The starting design is a helical minibinder of 87 residues, modelled with its third and fourth helices lying against a penicillinase repressor from Eubacteriales.

Target sequence: MSISKIPQSELNVVKVIWKNNKPISSKEVISESQEKFGWKRTTTLTLLSKLVQKEFLSAKKIKLYTYYTALISKKTYLEFETKYFFTNIHENSLKSLITALHENNEITNEDLEELEQWIRNKEE

Starting design: SRVMRRLRRLVRRYGGRRAFRLVNRAYRLFNRAERIAEPIHMQYLEDIIEQIALYIESGNWEEAILESYLREAIEEIEQLIEDAENQ

This is the structural model for those sequences.
């Protein structure tokens, strides 16, 4: 199964599910999404349906409600997004990525010096 | 409404008077929801109704729990109607 990039709204729902260490009901997802994002029940229901269709979630009916489990771990999705961003936005250019971060003050000259030293230690 | 008709028949046949009043209220609300809500959102309600029907059909059900499930279904239908009317 290959992972595709999902819209932020869908990712927000998946994050709600990842935060729970157990299957979480549609009712609970709706409640948390209303509280965190101000979304209507119908918005959350639509997003859950899309995530099941995309195989990000599995669904199981327990008593009255559907319970959802994430099929893709947070770690796995973040690795995918990091690779996607590096490959498609920075075109596999580490210089492009580092330059963008440095010019926006996300990393410092000290960070660059530490990176340089780390690289030199690896040249063994 | 097929699953809702099935539930109403089951409650009529096996449930008590209060459960039958509750399922009739759920039936009317469900029909109202069908006229205004999107099919994907109606599926959420249909799944709840189907689970109650399956509960009765299991043969291992209790009247108090059935009534509680029917009240919960009513609440879910009412909330979905409210969201649909405010879209």
């Amino acid at each position: 199964m290959s992972i595709s990039k999902i819209p932020q709204s869908e990712l927000n729902v998946v994050k709600v599910i990842w935060k729970n260490n157990k299957p979480i009901s549609s009712k609970e997802v709706i409640s948390e999404s209303q509280e965190k994002f101000g979304w209507k029940r119908t918005t959350t229901l639509t997003l859950l349906s899309k995530l099941v269709q995309k195989e990000f979630l599995s669904a199981k009916k327990i008593k009255l409600y559907t319970y959802y489990t994430a099929l893709i771990s947070k770690k796995t999705y973040l690795e995918f997004e990091t690779k996607y961003f590096f490959t498609n936005i920075h075109e596999n250019s580490l210089k492009s990525l580092i330059t963008a971060l440095h010019e926006n003050n996300e990393i410092t000259n000290e960070d660059l010096e530490e990176l340089e030293q780390w690289i030199r230690n690896k040249e063994e | 409404s097929r699953v809702m008709r099935r539930l109403r028949r089951l409650v009529r046949r096996y449930g008590g008077r209060r459960a039958f009043r509750l399922v009739n209220r759920a039936y009317r609300l469900f029909n109202r929801a069908e006229r205004i809500a999107e099919p994907i959102h109606m599926q959420y309600l249909e799944d709840i109704i189907e689970q109650i029907a399956l509960y009765i059909e299991s043969g291992n059900w209790e009247e108090a729990i059935l009534e509680s499930y029917l009240r919960e279904a009513i609440e879910e239908i009412e909330q979905l109607i409210e969201d649909a009317e405010n879209q």

The binder's third helix runs from target Thr42, met by His41, past target Leu45, met by Tyr44, to target Lys61, Lys63 and Leu64. The fourth returns across target Leu64, Tyr65 and Arg41. All structures and changes in binding are computational predictions, with no measurement to confirm them. Each trial edits the baseline, the best design so far.

## Trial 1: positions 69 and 72

Tyr69 to Arg with Glu72 to Ile is predicted to weaken binding greatly. Both original residues lie against target Leu64, and Glu72 hydrogen-bonds to target Tyr65. The variant cannot be placed reliably, and either edit could be responsible.

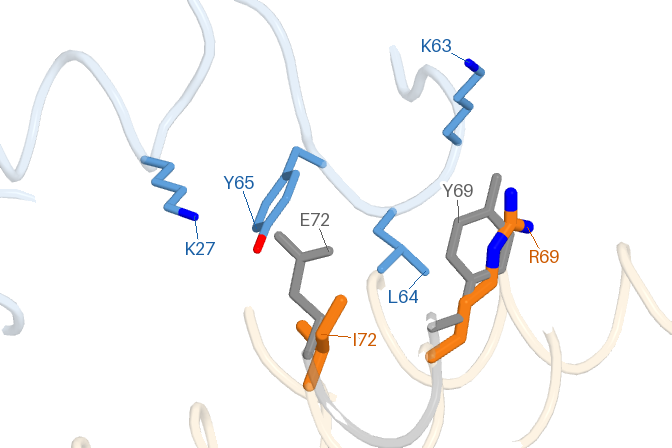
Tyr69 to Arg and Glu72 to Ile near target Lys27, Lys63, Leu64 and Tyr65, with old side chains gray, new ones orange and target residues blue. In every panel, a dashed line is a polar contact in that particular model; the text counts only contacts that most of the models share.

## Trial 2: positions 50 and 87

Glu50 to Asp with Gln87 to Tyr leaves predicted binding essentially unchanged. The shorter Asp50 loses the salt bridge to target Lys61, while position 87 trades a hydrogen bond with target Thr42 for a backbone one with Lys40. Neither original contact seems essential, and the baseline stays.

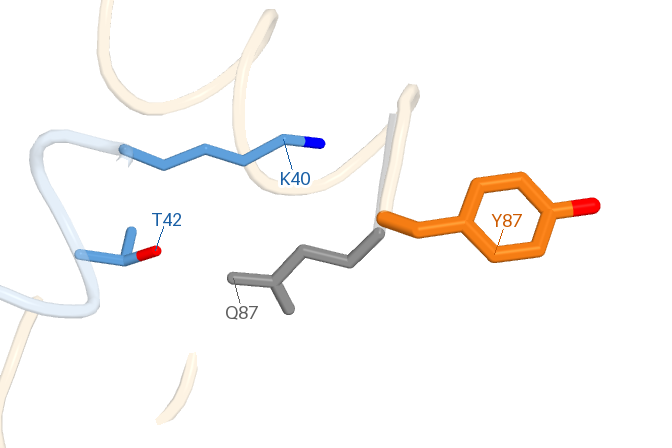
Gln87 to Tyr beside target Lys40 and Thr42.

## Trial 3: position 69

With Tyr69 to Trp, predicted affinity increases. Tyrosine rests on target Leu64, whereas tryptophan also reaches Lys63. Its broader ring probably covers more of this loop, including the hydrocarbon stem of the lysine. Trp69 enters the baseline.

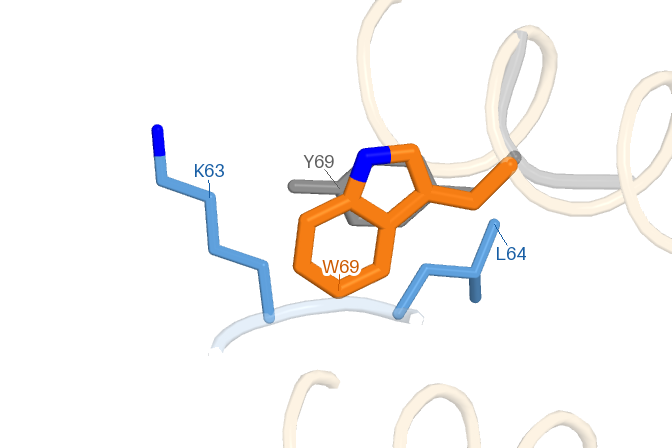
Tyr69 to Trp beside target Lys63 and Leu64.

## Trial 4: position 71

Arg71 to Glu is predicted to weaken binding and is discarded. Neither side chain makes lasting contact with the target, so the contacts offer no explanation.

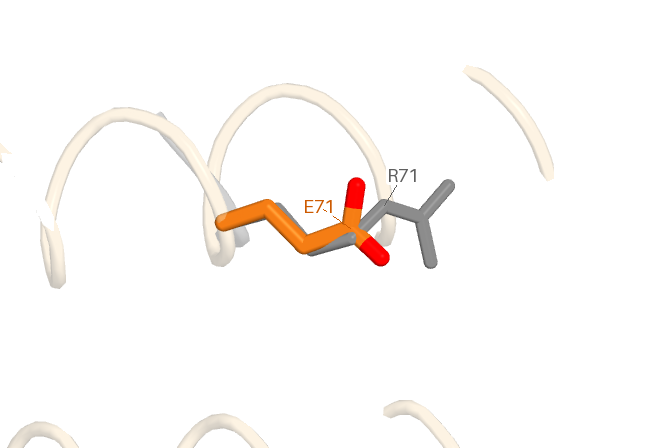
Arg71 to Glu, with no target residue near enough to draw.

## Trial 5: position 80

Leu80 to Val produces a large increase in predicted affinity. Leucine only grazes target Thr42 and Leu45, and valine has no persistent contact, but the third helix's contacts shift. Binder Glu38 now meets target Thr42, and Ile40 leaves target Ser49 for Thr42 and Leu45. Binder His41 gives up hydrogen bonds to target Thr46 and the Thr42 backbone. The smaller side chain may let the neighbouring helix settle more favorably. Val80 is carried forward.

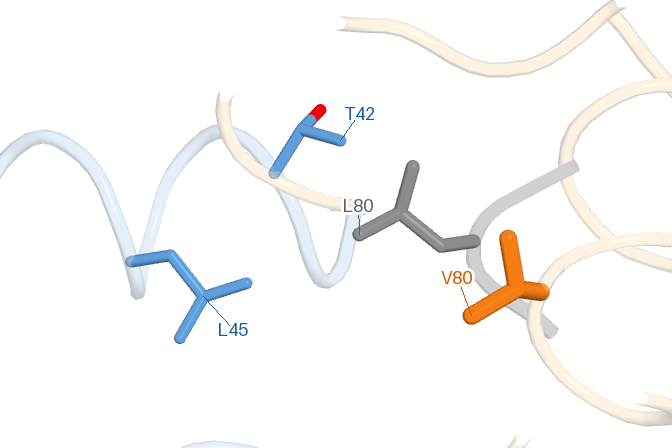
Leu80 to Val near target Thr42 and Leu45.

## Trial 6: positions 79 and 87

Gln79 to Glu with Gln87 to Ser is predicted to be tolerated, without gain. Glu79 turns packing against target Arg41 into a salt bridge, but binder Asp83 loses its own bridge to that arginine, so one acid may simply displace another. Binder Tyr44 also leaves target Ile30, and position 87 still just brushes target Lys40. The baseline stands.

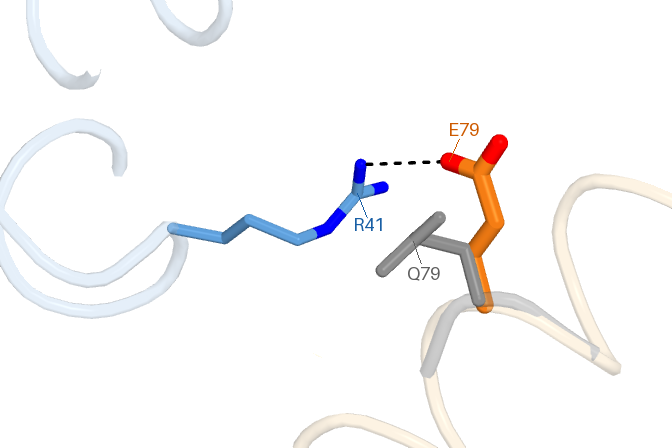
Gln79 to Glu beside target Arg41.

## Trial 7: position 83

Asp83 to Phe is predicted to be highly damaging. The aspartate forms a salt bridge with target Arg41, which an uncharged ring cannot supply, and the variant has no dependable placement. This position appears to prefer an acid.

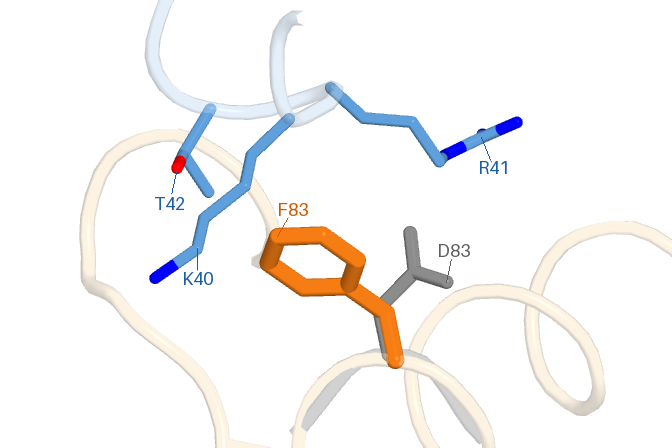
Asp83 to Phe, overlaid on the earlier pose, near target Lys40, Arg41 and Thr42.

## Trial 8: position 51

Predicted binding is reduced by Gln51 to Asn. Both amides lie against target Lys61, Lys63 and Leu64 and hydrogen-bond to the Lys63 backbone, and asparagine adds a bond to the Leu64 backbone. Elsewhere, binder Tyr44 gains target Ser26, but binder Glu76 loses its hydrogen bond to target Tyr65. The shorter side chain may satisfy the loop at the expense of the wider fit, and Gln51 stays.

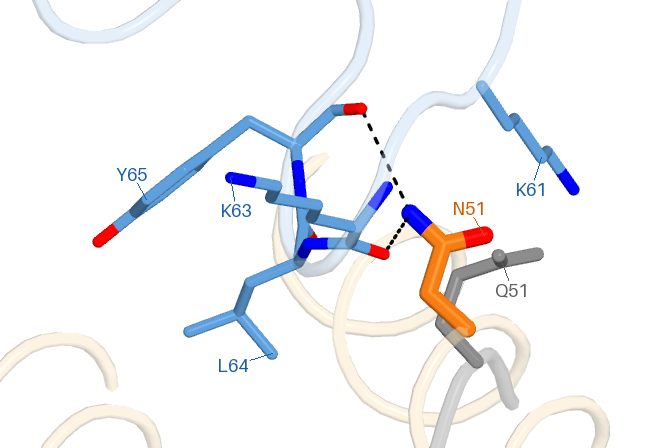
Gln51 to Asn beside target Lys61, Lys63, Leu64 and Tyr65.

## Trial 9: positions 50 and 72

Glu50 to Ile with Glu72 to Lys sharply decreases predicted affinity, leaving no reliable pose. Glu50 hardly reaches target Lys61, whereas Glu72 pairs with target Lys27, hydrogen-bonds to Tyr65 and lies against Leu64. Reversing the charge beside Lys27 is the likelier cause, although the edits are not separated.

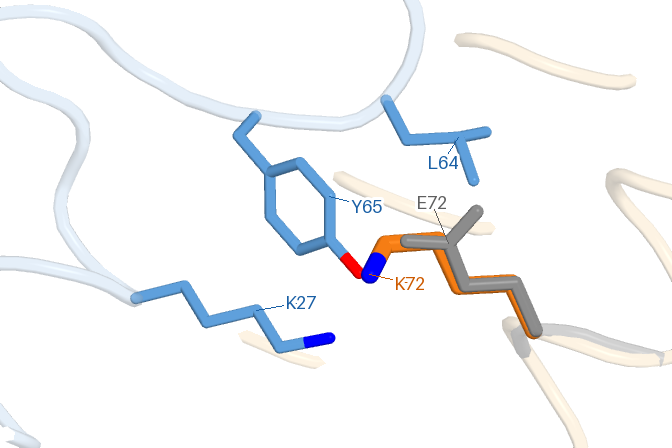
Glu72 to Lys, overlaid on the earlier pose, near target Lys27, Leu64 and Tyr65.

## Trial 10: positions 75 and 83

Glu75 to Tyr with Asp83 to Glu is predicted to be advantageous. Position 75 has no stable target contact before or after. The longer Glu83 exchanges the salt bridge to target Arg41 for packing on Lys40 and Arg41, with hydrogen bonds to the Arg41 and Thr42 backbone and the Thr42 side chain. Binder Tyr44 also gains target Tyr65. Extra reach is a plausible explanation, but the credit belongs to the pair, and both edits join the baseline.

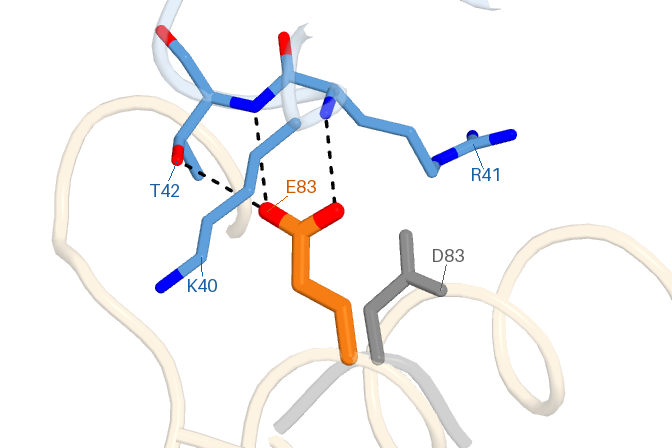
Asp83 to Glu beside target Lys40, Arg41 and Thr42.

## Trial 11: position 83

Glu83 to Gln greatly reduces predicted binding. Although similar in size, glutamine keeps none of glutamate's contacts with target Lys40, Arg41 and Thr42. A carboxylate probably matters here, both accepting hydrogen bonds and complementing the nearby positive charges. Glu83 is retained.

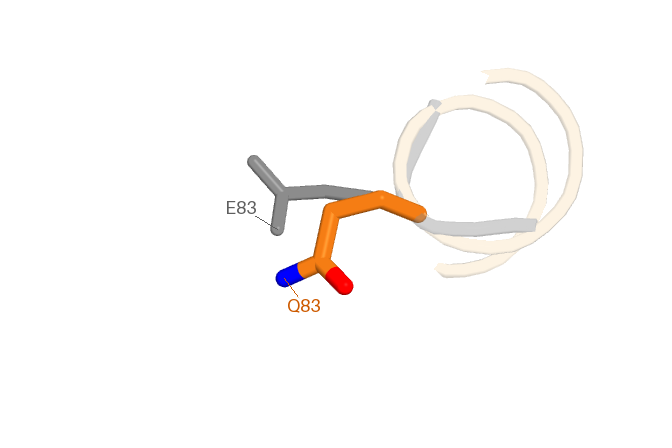
Glu83 to Gln, with the old binder overlaid on the new pose and no target residue near enough to draw.

## Trial 12: position 44

Tyr44 to Gly is predicted to weaken binding severely. The ring sits against target Ile30, Leu45 and Tyr65, and without it no convincing complex is found. Glycine presumably leaves this hydrophobic patch uncovered and may also loosen the helix.

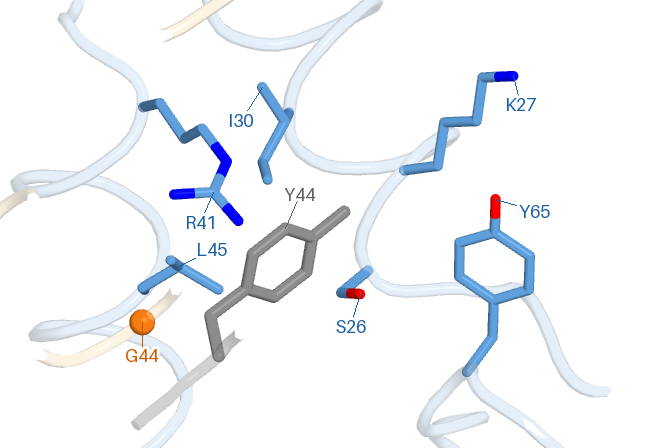
Tyr44 to Gly among target residues including Ile30, Leu45 and Tyr65.

## Trial 13: position 51

After Gln51 to Asp, predicted affinity decreases steeply and the pose becomes uncertain. An acid might seem suited to target Lys61 and Lys63, but glutamine packs against them and bonds to the Lys63 backbone. Aspartate is shorter and cannot donate a hydrogen bond, which may explain why it fares worse than asparagine.

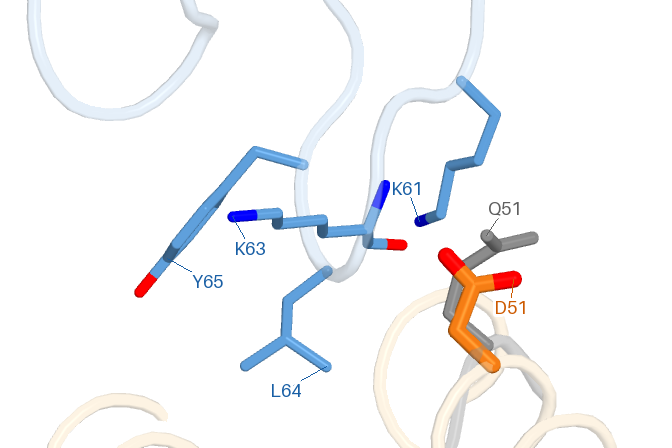
Gln51 to Asp near target Lys61, Lys63, Leu64 and Tyr65.

## Trial 14: positions 51 and 79

Gln51 to Asp with Gln79 to Tyr is predicted to be very damaging. The edits replace side chains resting on the target's Lys63 loop and Arg41, respectively, and no trustworthy pose emerges. Asp51 alone suffices for such a loss, so little is learned about Tyr79.

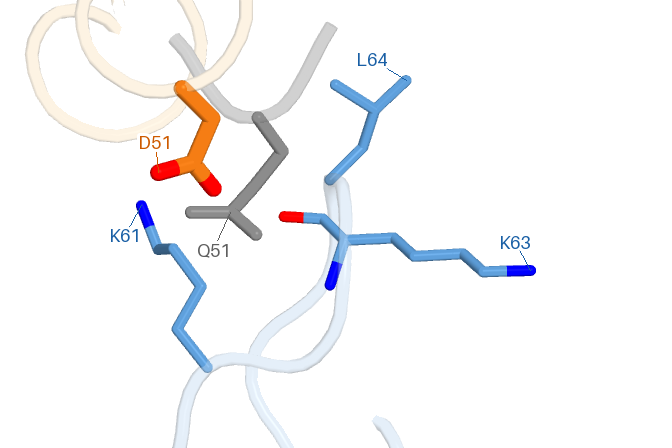
Gln51 to Asp near target Lys61, Lys63 and Leu64.

## Trial 15: position 47

With Asp47 to Gln, predicted binding is about the same. Glutamine keeps the packing on target Lys61 and replaces the salt bridge with a hydrogen bond to target Thr66. Charge seems dispensable here, though the baseline keeps Asp47.

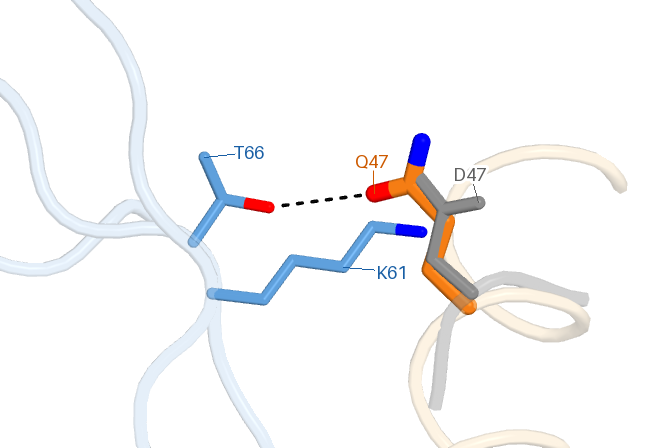
Asp47 to Gln beside target Lys61 and Thr66.

## Trial 16: positions 76 and 87

Glu76 to Gln with Gln87 to His reduces predicted binding heavily, and the binder's placement is unresolved. Glu76 links target Arg41, by a salt bridge, with Tyr65, by a hydrogen bond and packing. Gln87 only skims target Lys40, so neutralizing Glu76 is the more probable, though unisolated, cause.

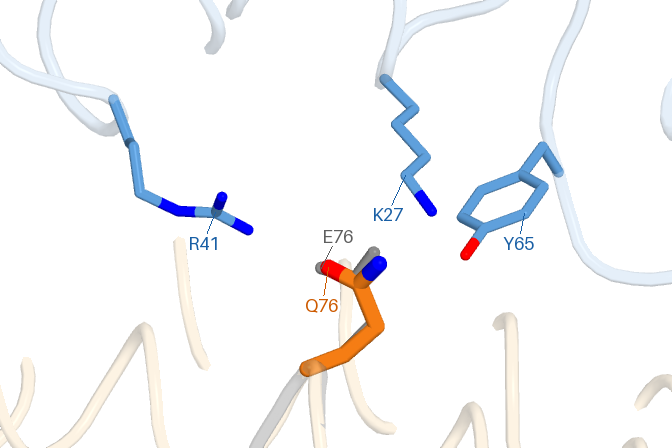
Glu76 to Gln, overlaid on the earlier pose, near target Lys27, Arg41 and Tyr65.

## Trial 17: positions 41 and 52

His41 to Tyr with Ile52 to Ser is predicted to weaken binding markedly. Tyr41 reaches target Leu45 and hydrogen-bonds to Thr42 instead of Arg41, while Ser52 gives up most of isoleucine's contact with target Leu64. Binder Glu38 and Ile40 lose target Thr42, and Tyr44 loses target Ile30. Crowding by the larger ring, lost hydrophobic cover or both could be responsible.

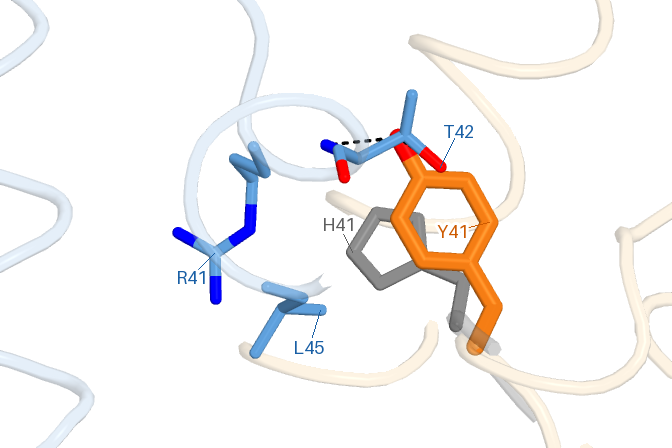
His41 to Tyr beside target Arg41, Thr42 and Leu45.

## Trial 18: positions 44 and 52

Tyr44 to Val with Ile52 to Tyr brings a large decrease in predicted affinity. The binder adopts another pose: position 44 moves from target Ile30, Leu45 and Tyr65 to Thr43, Thr46 and Leu47, and position 52 leaves target Leu64 and scarcely meets Gln8. Valine may be too small for the original patch, or tyrosine too bulky beside Leu64.

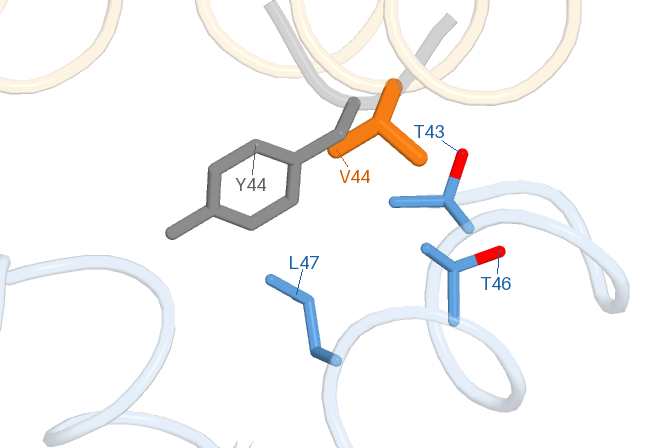
Tyr44 to Val near target Thr43, Thr46 and Leu47, with the old binder overlaid on the new pose.

## What the predictions favor

The best design comes from trial 10 and carries Tyr69 to Trp, Glu75 to Tyr, Leu80 to Val and Asp83 to Glu. It is predicted to bind far more strongly than the start, with a confidently modelled interface.

Final design: SRVMRRLRRLVRRYGGRRAFRLVNRAYRLFNRAERIAEPIHMQYLEDIIEQIALYIESGNWEEAILESWLREAIYEIEQVIEEAENQ

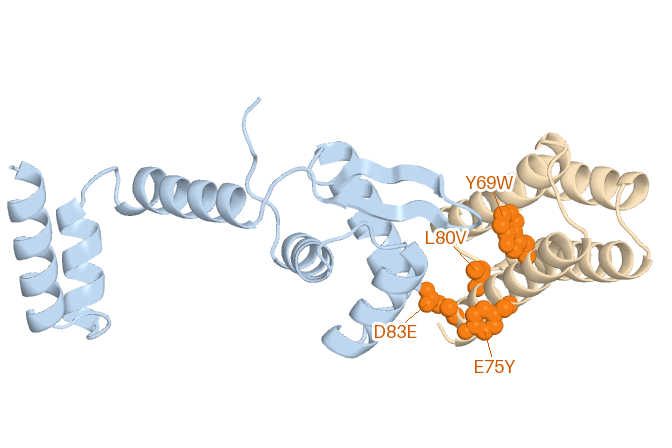
The final complex, with the target pale blue, the binder pale orange and side chains that differ from the start as orange spheres.

The predictions favor hydrophobic cover from binder Tyr44 on target Ile30, Leu45 and Tyr65, and from Ile48, Ile52 and Trp69 around target Leu64. Binder Ile40 and His41 lie against target Thr42, apparently helped by the smaller valine at position 80. The target's Lys63 loop prefers glutamine at position 51.

Acids are favored at particular places: binder Glu83 against target Lys40 to Thr42 and, on evidence from paired edits, Glu72 by target Lys27 and Glu76 by target Arg41. Positions 47, 50 and 87 appear more forgiving. The predictions argue against removing those acids, shrinking Tyr44, shortening Gln51 or adding negative charge at positions 51 and 71, however basic the target surface looks.